The starting design is a 63-residue minibinder that lays two helices against a JAB domain-containing protein from Peribacillus frigoritolerans.

Target sequence: MFAEKLKTLYPVKRQLSEERIVREKVKGSLYHIPQVVVSPQMGFETIMGIMNLEKEAQEVFGVMAINSKNKVIGFDIISIGSLDATIAHPREVFKKLILRNAATCICFHNHTSGDPFPSKEDIEVTKRLVEVGHIIGIPLRDHLITGDNGKFTSMSEKGFI

Starting design: MSRERREFEAAAEQRLDTLLDQLDDPNLSPEERRAREEFLADSVRSIWRRRQAILARDAARAQ

In silico complex, binder last:
Amino acid sequence: MFAEKLKTLYPVKRQLSEERIVREKVKGSLYHIPQVVVSPQMGFETIMGIMNLEKEAQEVFGVMAINSKNKVIGFDIISIGSLDATIAHPREVFKKLILRNAATCICFHNHTSGDPFPSKEDIEVTKRLVEVGHIIGIPLRDHLITGDNGKFTSMSEKGFI
Amino acid sequence: MSRERREFEAAAEQRLDTLLDQLDDPNLSPEERRAREEFLADSVRSIWRRRQAILARDAARAQ
């Protein structure tokens, strides 16, 4: 499965060009990764095409770097396990985005419960990332929380961004 | 990736760690916070400018 192979080789994949991230396919698991991400649904499909978050046993928090042409140019896993650390680590998110010269970004994580309804902590981390993004000049476009059965929450659509 | 780029990005990462962490000080006055925010934004722009110059030199050497 493409997502499982990507997860196993994640540190190596961080060095892949944006063309490779968007165009990489693995036999047997072909998500159609959009060339351009301009909606929450496209963002969700891109994340799931790179890494199937429904199969993760732990919470995975990550970020996609997006250029001025709305193309994904980076996919970085920030933490695995406790989401509580993500409130304390906006530096980890923006450090990677700055070095990728991102124009905007979309962050994401999964709820292992399968219910993508945002927690209080999810709302607080979203607000903090919006604030830091504004300061730095790399706006957070959305925060996508994935559940089961292809369901997700867009924090932008919920009004938290 | 050239040695120059690797060393620059490592130093930039360490500098960004410090600057972003300093915004979390709960004792900053509003004026001090604004000054640190402006310094951070300026530092990011400087990092981008310098990184672009390194990338341009790397590309020129590869030709």
């Amino acid at each position: 499965m493409f997502a499982e192979k990507l997860k196993t080789l994640y540190p190596v994949k961080r060095q892949l060009s944006e063309e490779r991230i968007v165009r990489e396919k693995v036999k047997g698991s072909l998500y159609h990764i959009p060339q351009v991400v301009v909606s929450p649904q496209m963002g969700f499909e891109t994340i799931m095409g790179i890494m199937n978050l429904e199969k993760e046993a732990q919470e995975v928090f990550g970020v996609m770097a997006i250029n001025s042409k709305n193309k994904v140019i980076g996919f970085d896993i920030i933490s695995i396990g406790s989401l509580d650390a993500t409130i304390a680590h906006p530096r980890e998110v923006f450090k990677k985005l700055i070095l990728r010269n991102a124009a905007t970004c979309i962050c994401f994580h999964n709820h292992t419960s399968g219910d993508p309804f945002p927690s209080k902590e999810d709302i607080e981390v979203t607000k903090r990332l919006v604030e830091v993004g504004h300061i730095i000049g790399i706006p957070l476009r959305d925060h996508l929380i994935t559940g089961d059965n292809g369901k997700f929450t867009s924090m932008s659509e919920k009004g938290f961004i | 990736m050239s040695r120059e780029r690797r060393e620059f990005e490592a130093a930039a990462e360490q500098r960004l760690d410090t600057l972003l962490d300093q915004l979390d000080d709960p004792n900053l006055s509003p004026e001090e916070r604004r000054a640190r925010e402006e310094f951070l934004a300026d530092s990011v722009r400087s990092i981008w400018r310098r990184r672009q110059a390194i990338l341009a030199r790397d590309a020129a050497r590869a030709q």

The binder's first helix runs along the target helix bearing R91, K95, I98 and L99, contributing L16, L20 and several acidic side chains. From the second helix, L40, V44 and W48 cover the target's I98, I136 and I138. All structures and effects described here are computed predictions, and none has been confirmed by experiment. Mutations are always in the binder, and each design is compared with the baseline, the best design up to that point.

## Design 1: D21R

D21R is expected to leave affinity about the same. The aspartate's salt bridge with target R91 gives way to contact between two arginines. Binder D24 now pairs with R91, which may offset the loss. The mutation is not kept.

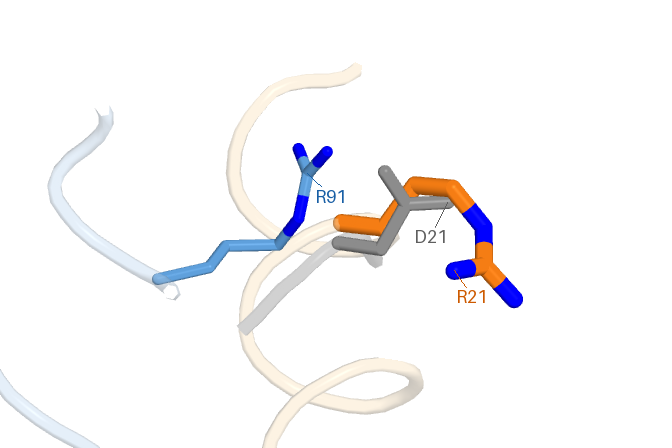
D21R beside target R91, with the old side chain gray, the new one orange and target residues blue. These views use one predicted model apiece and draw its polar contacts as dashes; the text follows the consensus of the predictions, so the two can differ.

## Design 2: D24E+D42A

Together, D24E+D42A are expected to enhance affinity. The longer E24 preserves a salt bridge with target R128 and also reaches target H89 and P90. Position 42 has no steady target contact before or after, so E24 is the likelier cause, though neither mutation is tested alone. Both enter the baseline.

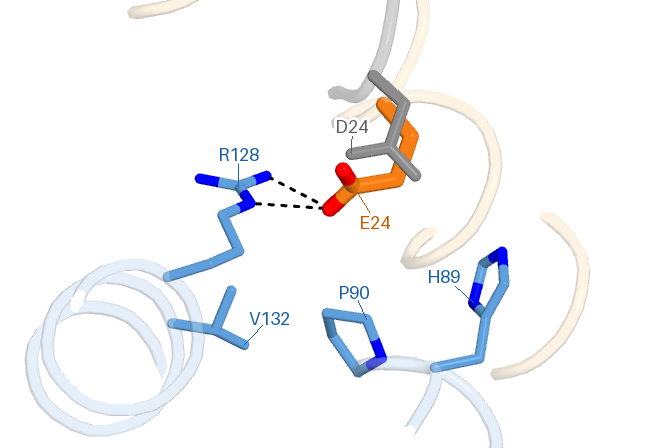
D24E with target H89, P90, R128 and V132.

## Design 3: L20Y

A large reduction in affinity is expected from L20Y. The leucine rests against target R91 and K95, whereas the tyrosine design yields no reliable bound structure. One possible reason is that the site cannot accommodate a polar hydroxyl at the tip of a ring. L20 stays.

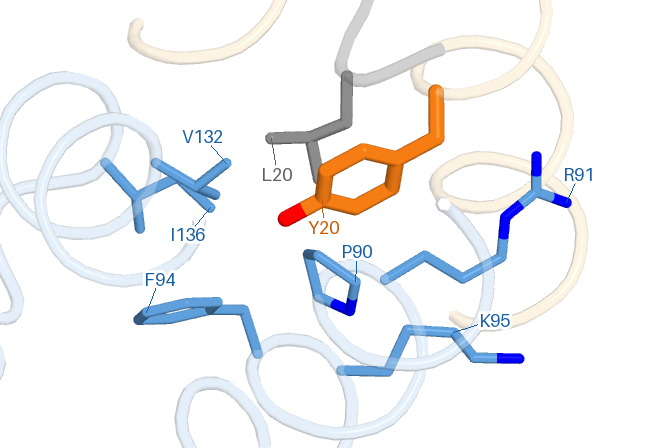
L20Y among target P90, R91, F94, K95, V132 and I136.

## Design 4: L20F

L20F is expected to enhance affinity. Phenylalanine maintains contact with target R91 and extends to the hydrophobic I98 and V132, probably filling space that leucine leaves empty. Since tyrosine differs only by its hydroxyl, the site appears to suit a wholly nonpolar ring. F20 joins the baseline.

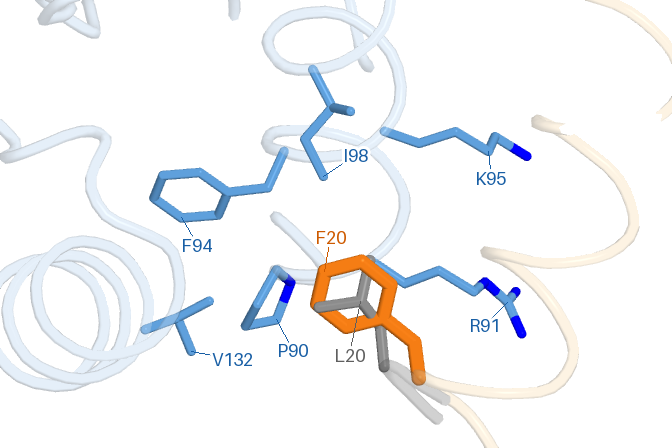
L20F among target P90, R91, F94, K95, I98 and V132.

## Design 5: E13Y

With E13Y, expected affinity hardly changes. Tyrosine gives up the salt bridge with target K95 but still lies against K95 and L99, and adds K96. The broader contact may compensate for the lost charge pair. The baseline retains E13.

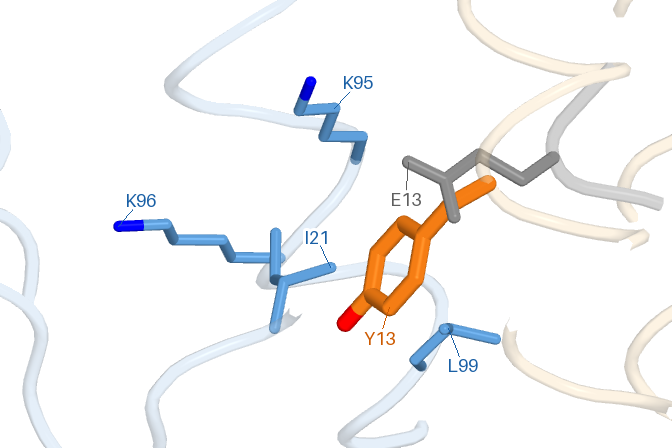
E13Y near target K95, K96 and L99.

## Design 6: R51I

R51I should have little effect on predicted affinity. The arginine touches target L99 and hydrogen-bonds to its backbone, while the shorter isoleucine only grazes it. Those contacts seem to contribute little in this design, and R51 remains.

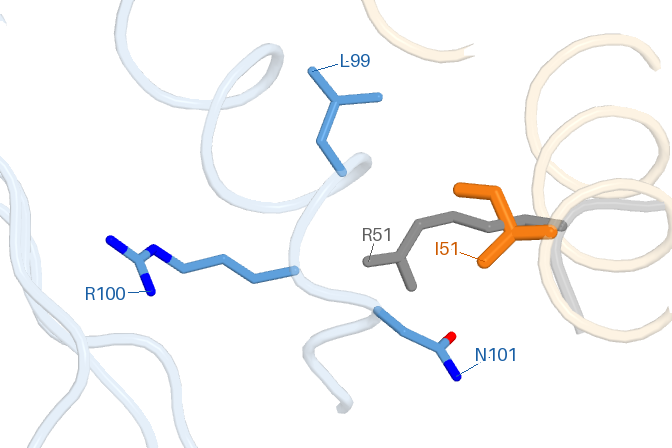
R51I near target L99, R100 and N101.

## Design 7: D21R

On the baseline that now carries F20, E24 and A42, D21R is expected to enhance affinity. Arginine again trades the salt bridge with target R91 for side-by-side contact, despite their like charges. Binder E24 takes over the pairing with R91, and F20 gains contact with target F94 and K95. These changed neighbors may explain why a previously neutral mutation now helps. R21 is carried forward.

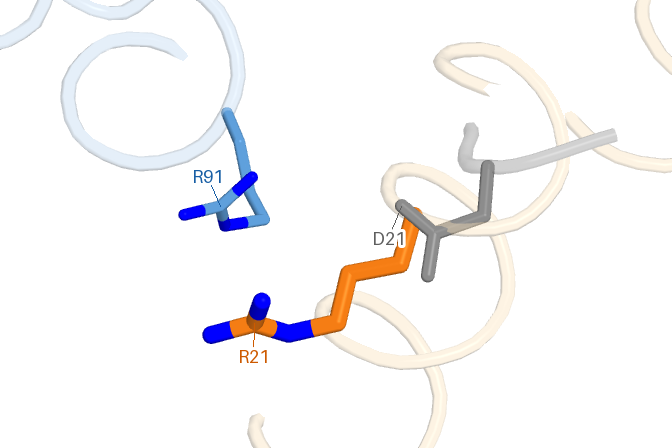
D21R beside target R91.

## Design 8: E24R

E24R is expected to reduce affinity sharply. The glutamate hydrogen-bonds to target H89 and forms a salt bridge with R91. Arginine loses both and brings another positive charge close to R91, a likely source of repulsion. Binder F20 also slips away from target K95 and I98. E24 is retained.

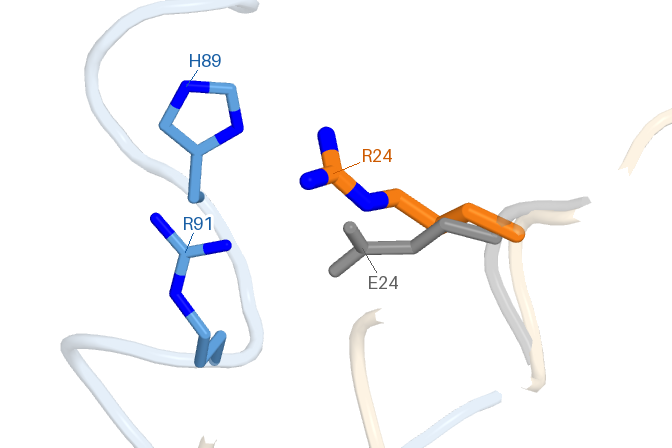
E24R with target H89 and R91.

## Design 9: E37F+I47R

The pair E37F+I47R is expected to reduce affinity greatly. In the baseline, E37 lies against target I135 and I47 just brushes target I98, but the mutant cannot be placed on the target with confidence. Either the bulky ring or the new charge near a hydrophobic patch could be responsible. Neither mutation is adopted.

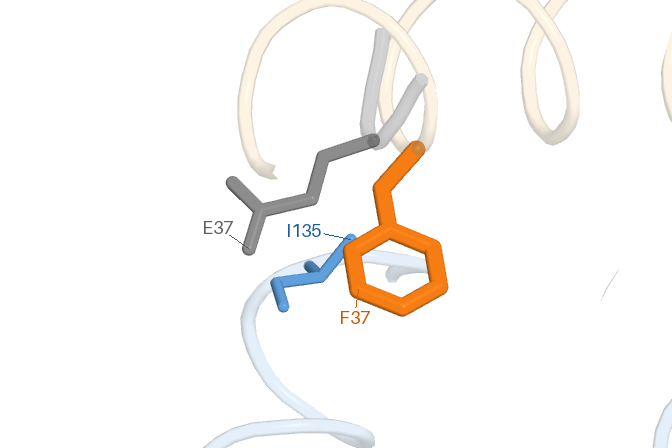
E37F near target I135, with the variant laid onto the earlier design's pose.

## Design 10: E37M

Reduced affinity is expected for E37M. Methionine keeps the contact with target I135 and removes a like-charge encounter with target E131, which would seem favorable. Binder F20 loses touch with target K95, but the local contacts do not explain the decline. E37 stays.

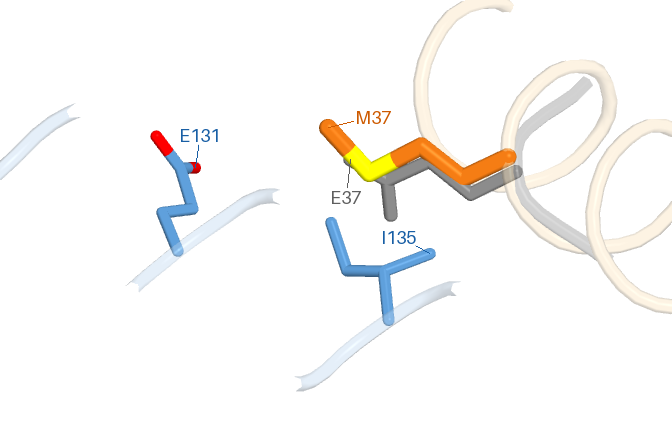
E37M with target E131 and I135.

## Design 11: L16G

L16G brings a steep drop in expected affinity. Leucine nestles against target K95 and I98, and without it no dependable bound structure emerges. Glycine removes that hydrophobic surface and tends to destabilize helices, so both effects may contribute. The baseline keeps L16.

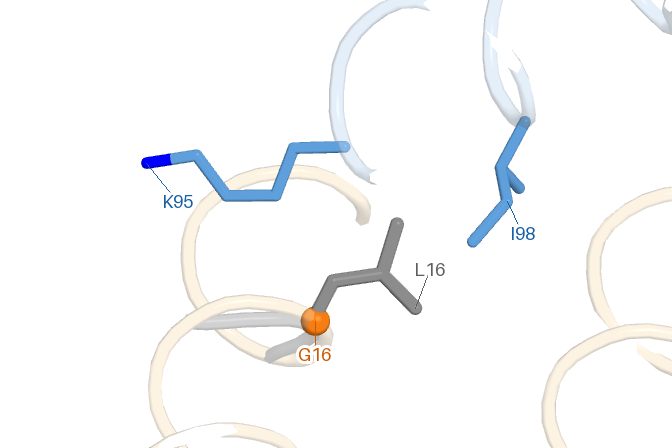
L16G near target K95 and I98, with the variant laid onto the earlier design's pose.

## Design 12: F20L+E24A

Combining F20L+E24A is expected to reduce affinity substantially. Leucine still meets target R91 and K95 but falls short of F94, I98 and V132. Alanine forfeits the hydrogen bond to target H89 and the salt bridge with R91. Both losses plausibly matter, although their shares cannot be separated. The baseline is unchanged.

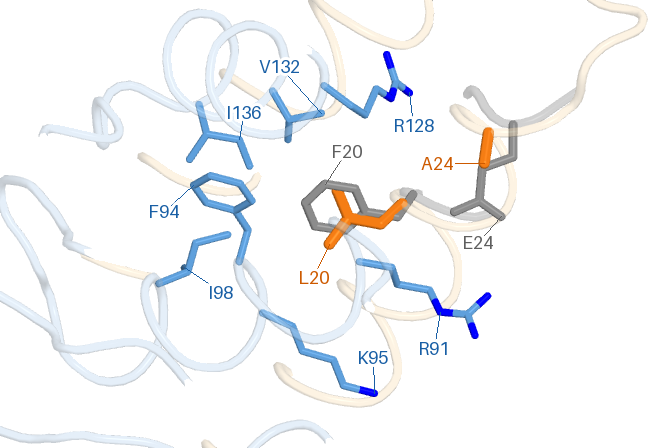
F20L+E24A with target R91, F94, K95, I98, R128, V132 and I136.

## Design 13: E37Q

No appreciable change in affinity is expected from E37Q. Glutamine has nearly the shape of glutamate and keeps the contact with target I135. Removing the charge near target E131 brings no gain, which suggests that any repulsion there is minor. E37 remains.

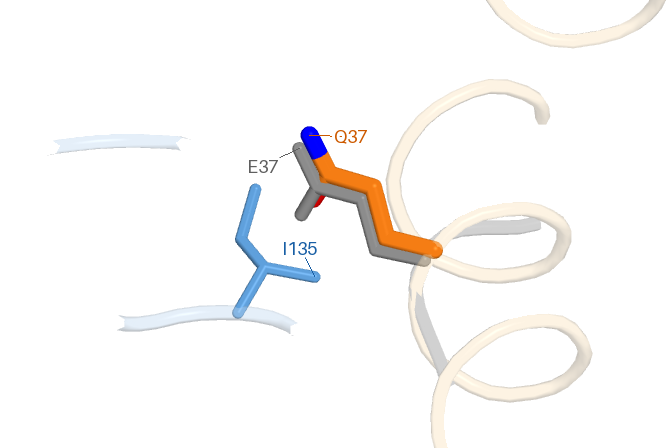
E37Q beside target I135.

## Design 14: R21G

R21G is expected to reduce affinity. Glycine scarcely reaches target R91, and binder F20 loses its contact with target K95. The long arginine may help hold this part of the interface together, and glycine may also loosen the helix. R21 is kept.

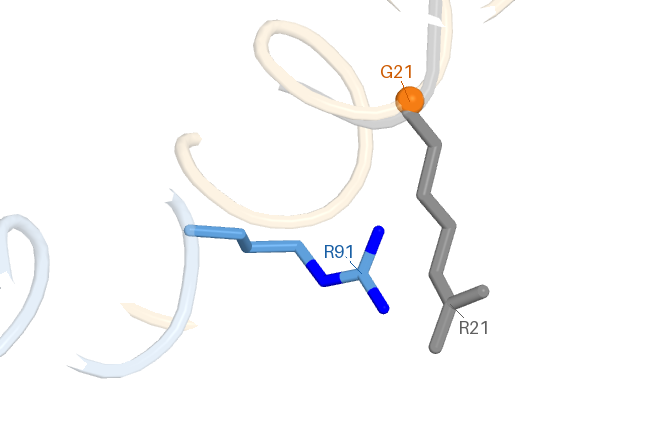
R21G beside target R91.

## Design 15: E24K

Expected affinity falls markedly with E24K. Lysine still touches target H89 but makes neither the hydrogen bond to it nor the salt bridge with R91. As with E24R, binder F20 withdraws from target K95 and I98. The two results suggest that this basic patch disfavors a positive partner at position 24, and glutamate stays.

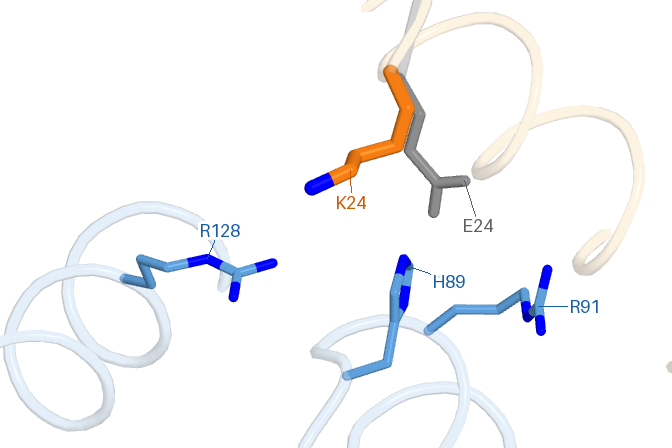
E24K with target H89, R91 and R128.

## Design 16: E37D

E37D is expected to cause a large reduction in affinity. Aspartate still contacts target I135, but the first helix settles differently: F20 exchanges target K95 for I136, and R21 leaves target R91. The cause is uncertain. Across the single mutations, position 37 seems to prefer a polar side chain of glutamate's length, and E37 is retained.

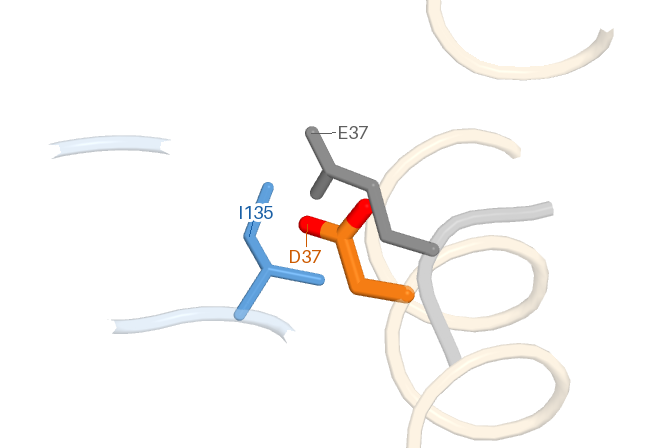
E37D beside target I135.

## Design 17: W48M

W48M is expected to enhance affinity. Methionine gives up the tryptophan's hydrogen bond to the backbone of target I98, yet still contacts I98, N101 and I138, and hydrogen-bonds to N101 through its own backbone. Binder R51 gains a hydrogen bond to target N101, and Q52 also reaches that residue. The slimmer, flexible side chain may let this end of the helix settle closer. M48 enters the baseline.

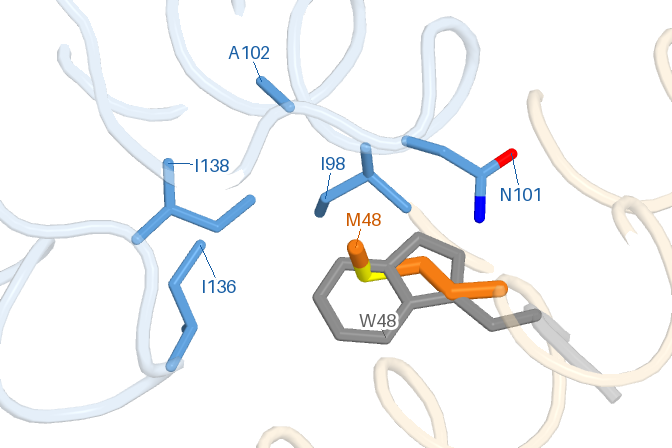
W48M among target I98, N101, A102, I136 and I138.

## Design 18: A41R

A41R leaves expected affinity essentially where it was. Alanine only skims target I135 and I136, whereas arginine lies against I136 and hydrogen-bonds to the backbone of H134 and I135. The cost of ordering and desolvating a long, charged side chain may cancel these gains. The mutation is not kept.

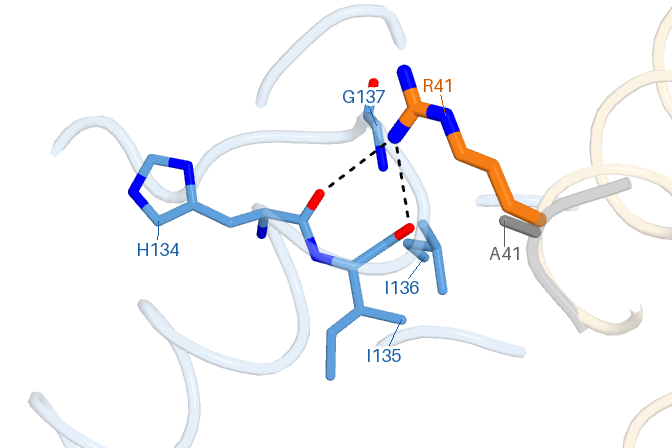
A41R near target H134, I135, I136 and G137.

## The final design

The best design carries L20F+D21R+D24E+D42A+W48M. Its interface is predicted with confidence, and its expected affinity is far greater than that of the starting design.

Final sequence: MSRERREFEAAAEQRLDTLFRQLEDPNLSPEERRAREEFLAASVRSIMRRRQAILARDAARAQ

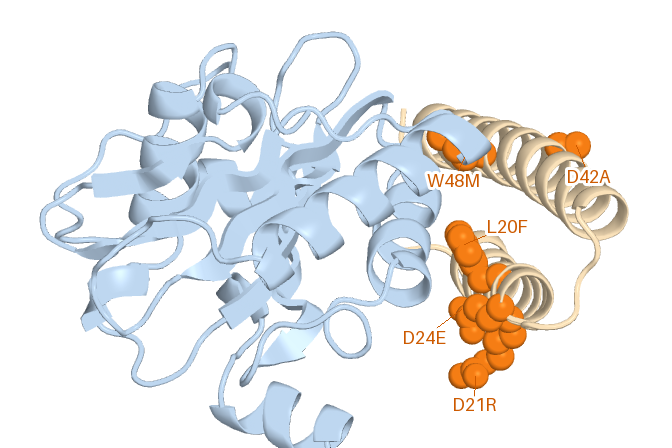
The final complex, with the target pale blue, the binder pale orange and the side chains that differ from the start as orange spheres.

## What this target wants

The predictions favor a hydrophobic center built around target F94, I98, I136 and I138. On the binder's first helix, this means leucine at 16 and phenylalanine at 20. On the second, methionine at 48 is preferred to tryptophan and sits alongside V44 and L40, which were never varied.

Beside that center, the predictions favor glutamate at binder position 24 to engage target H89 and R91. Arginine at 21 helps in the background containing E24 and F20, and position 37 is best served by glutamate or glutamine. Positions 13, 41 and 51 each tolerate the substitution tried, without a predicted gain.

The changes to avoid are glycine at 16 or 21, tyrosine at 20, a positive charge at 24, and aspartate or methionine at 37. The combinations E37F+I47R and F20L+E24A are also strongly disfavored.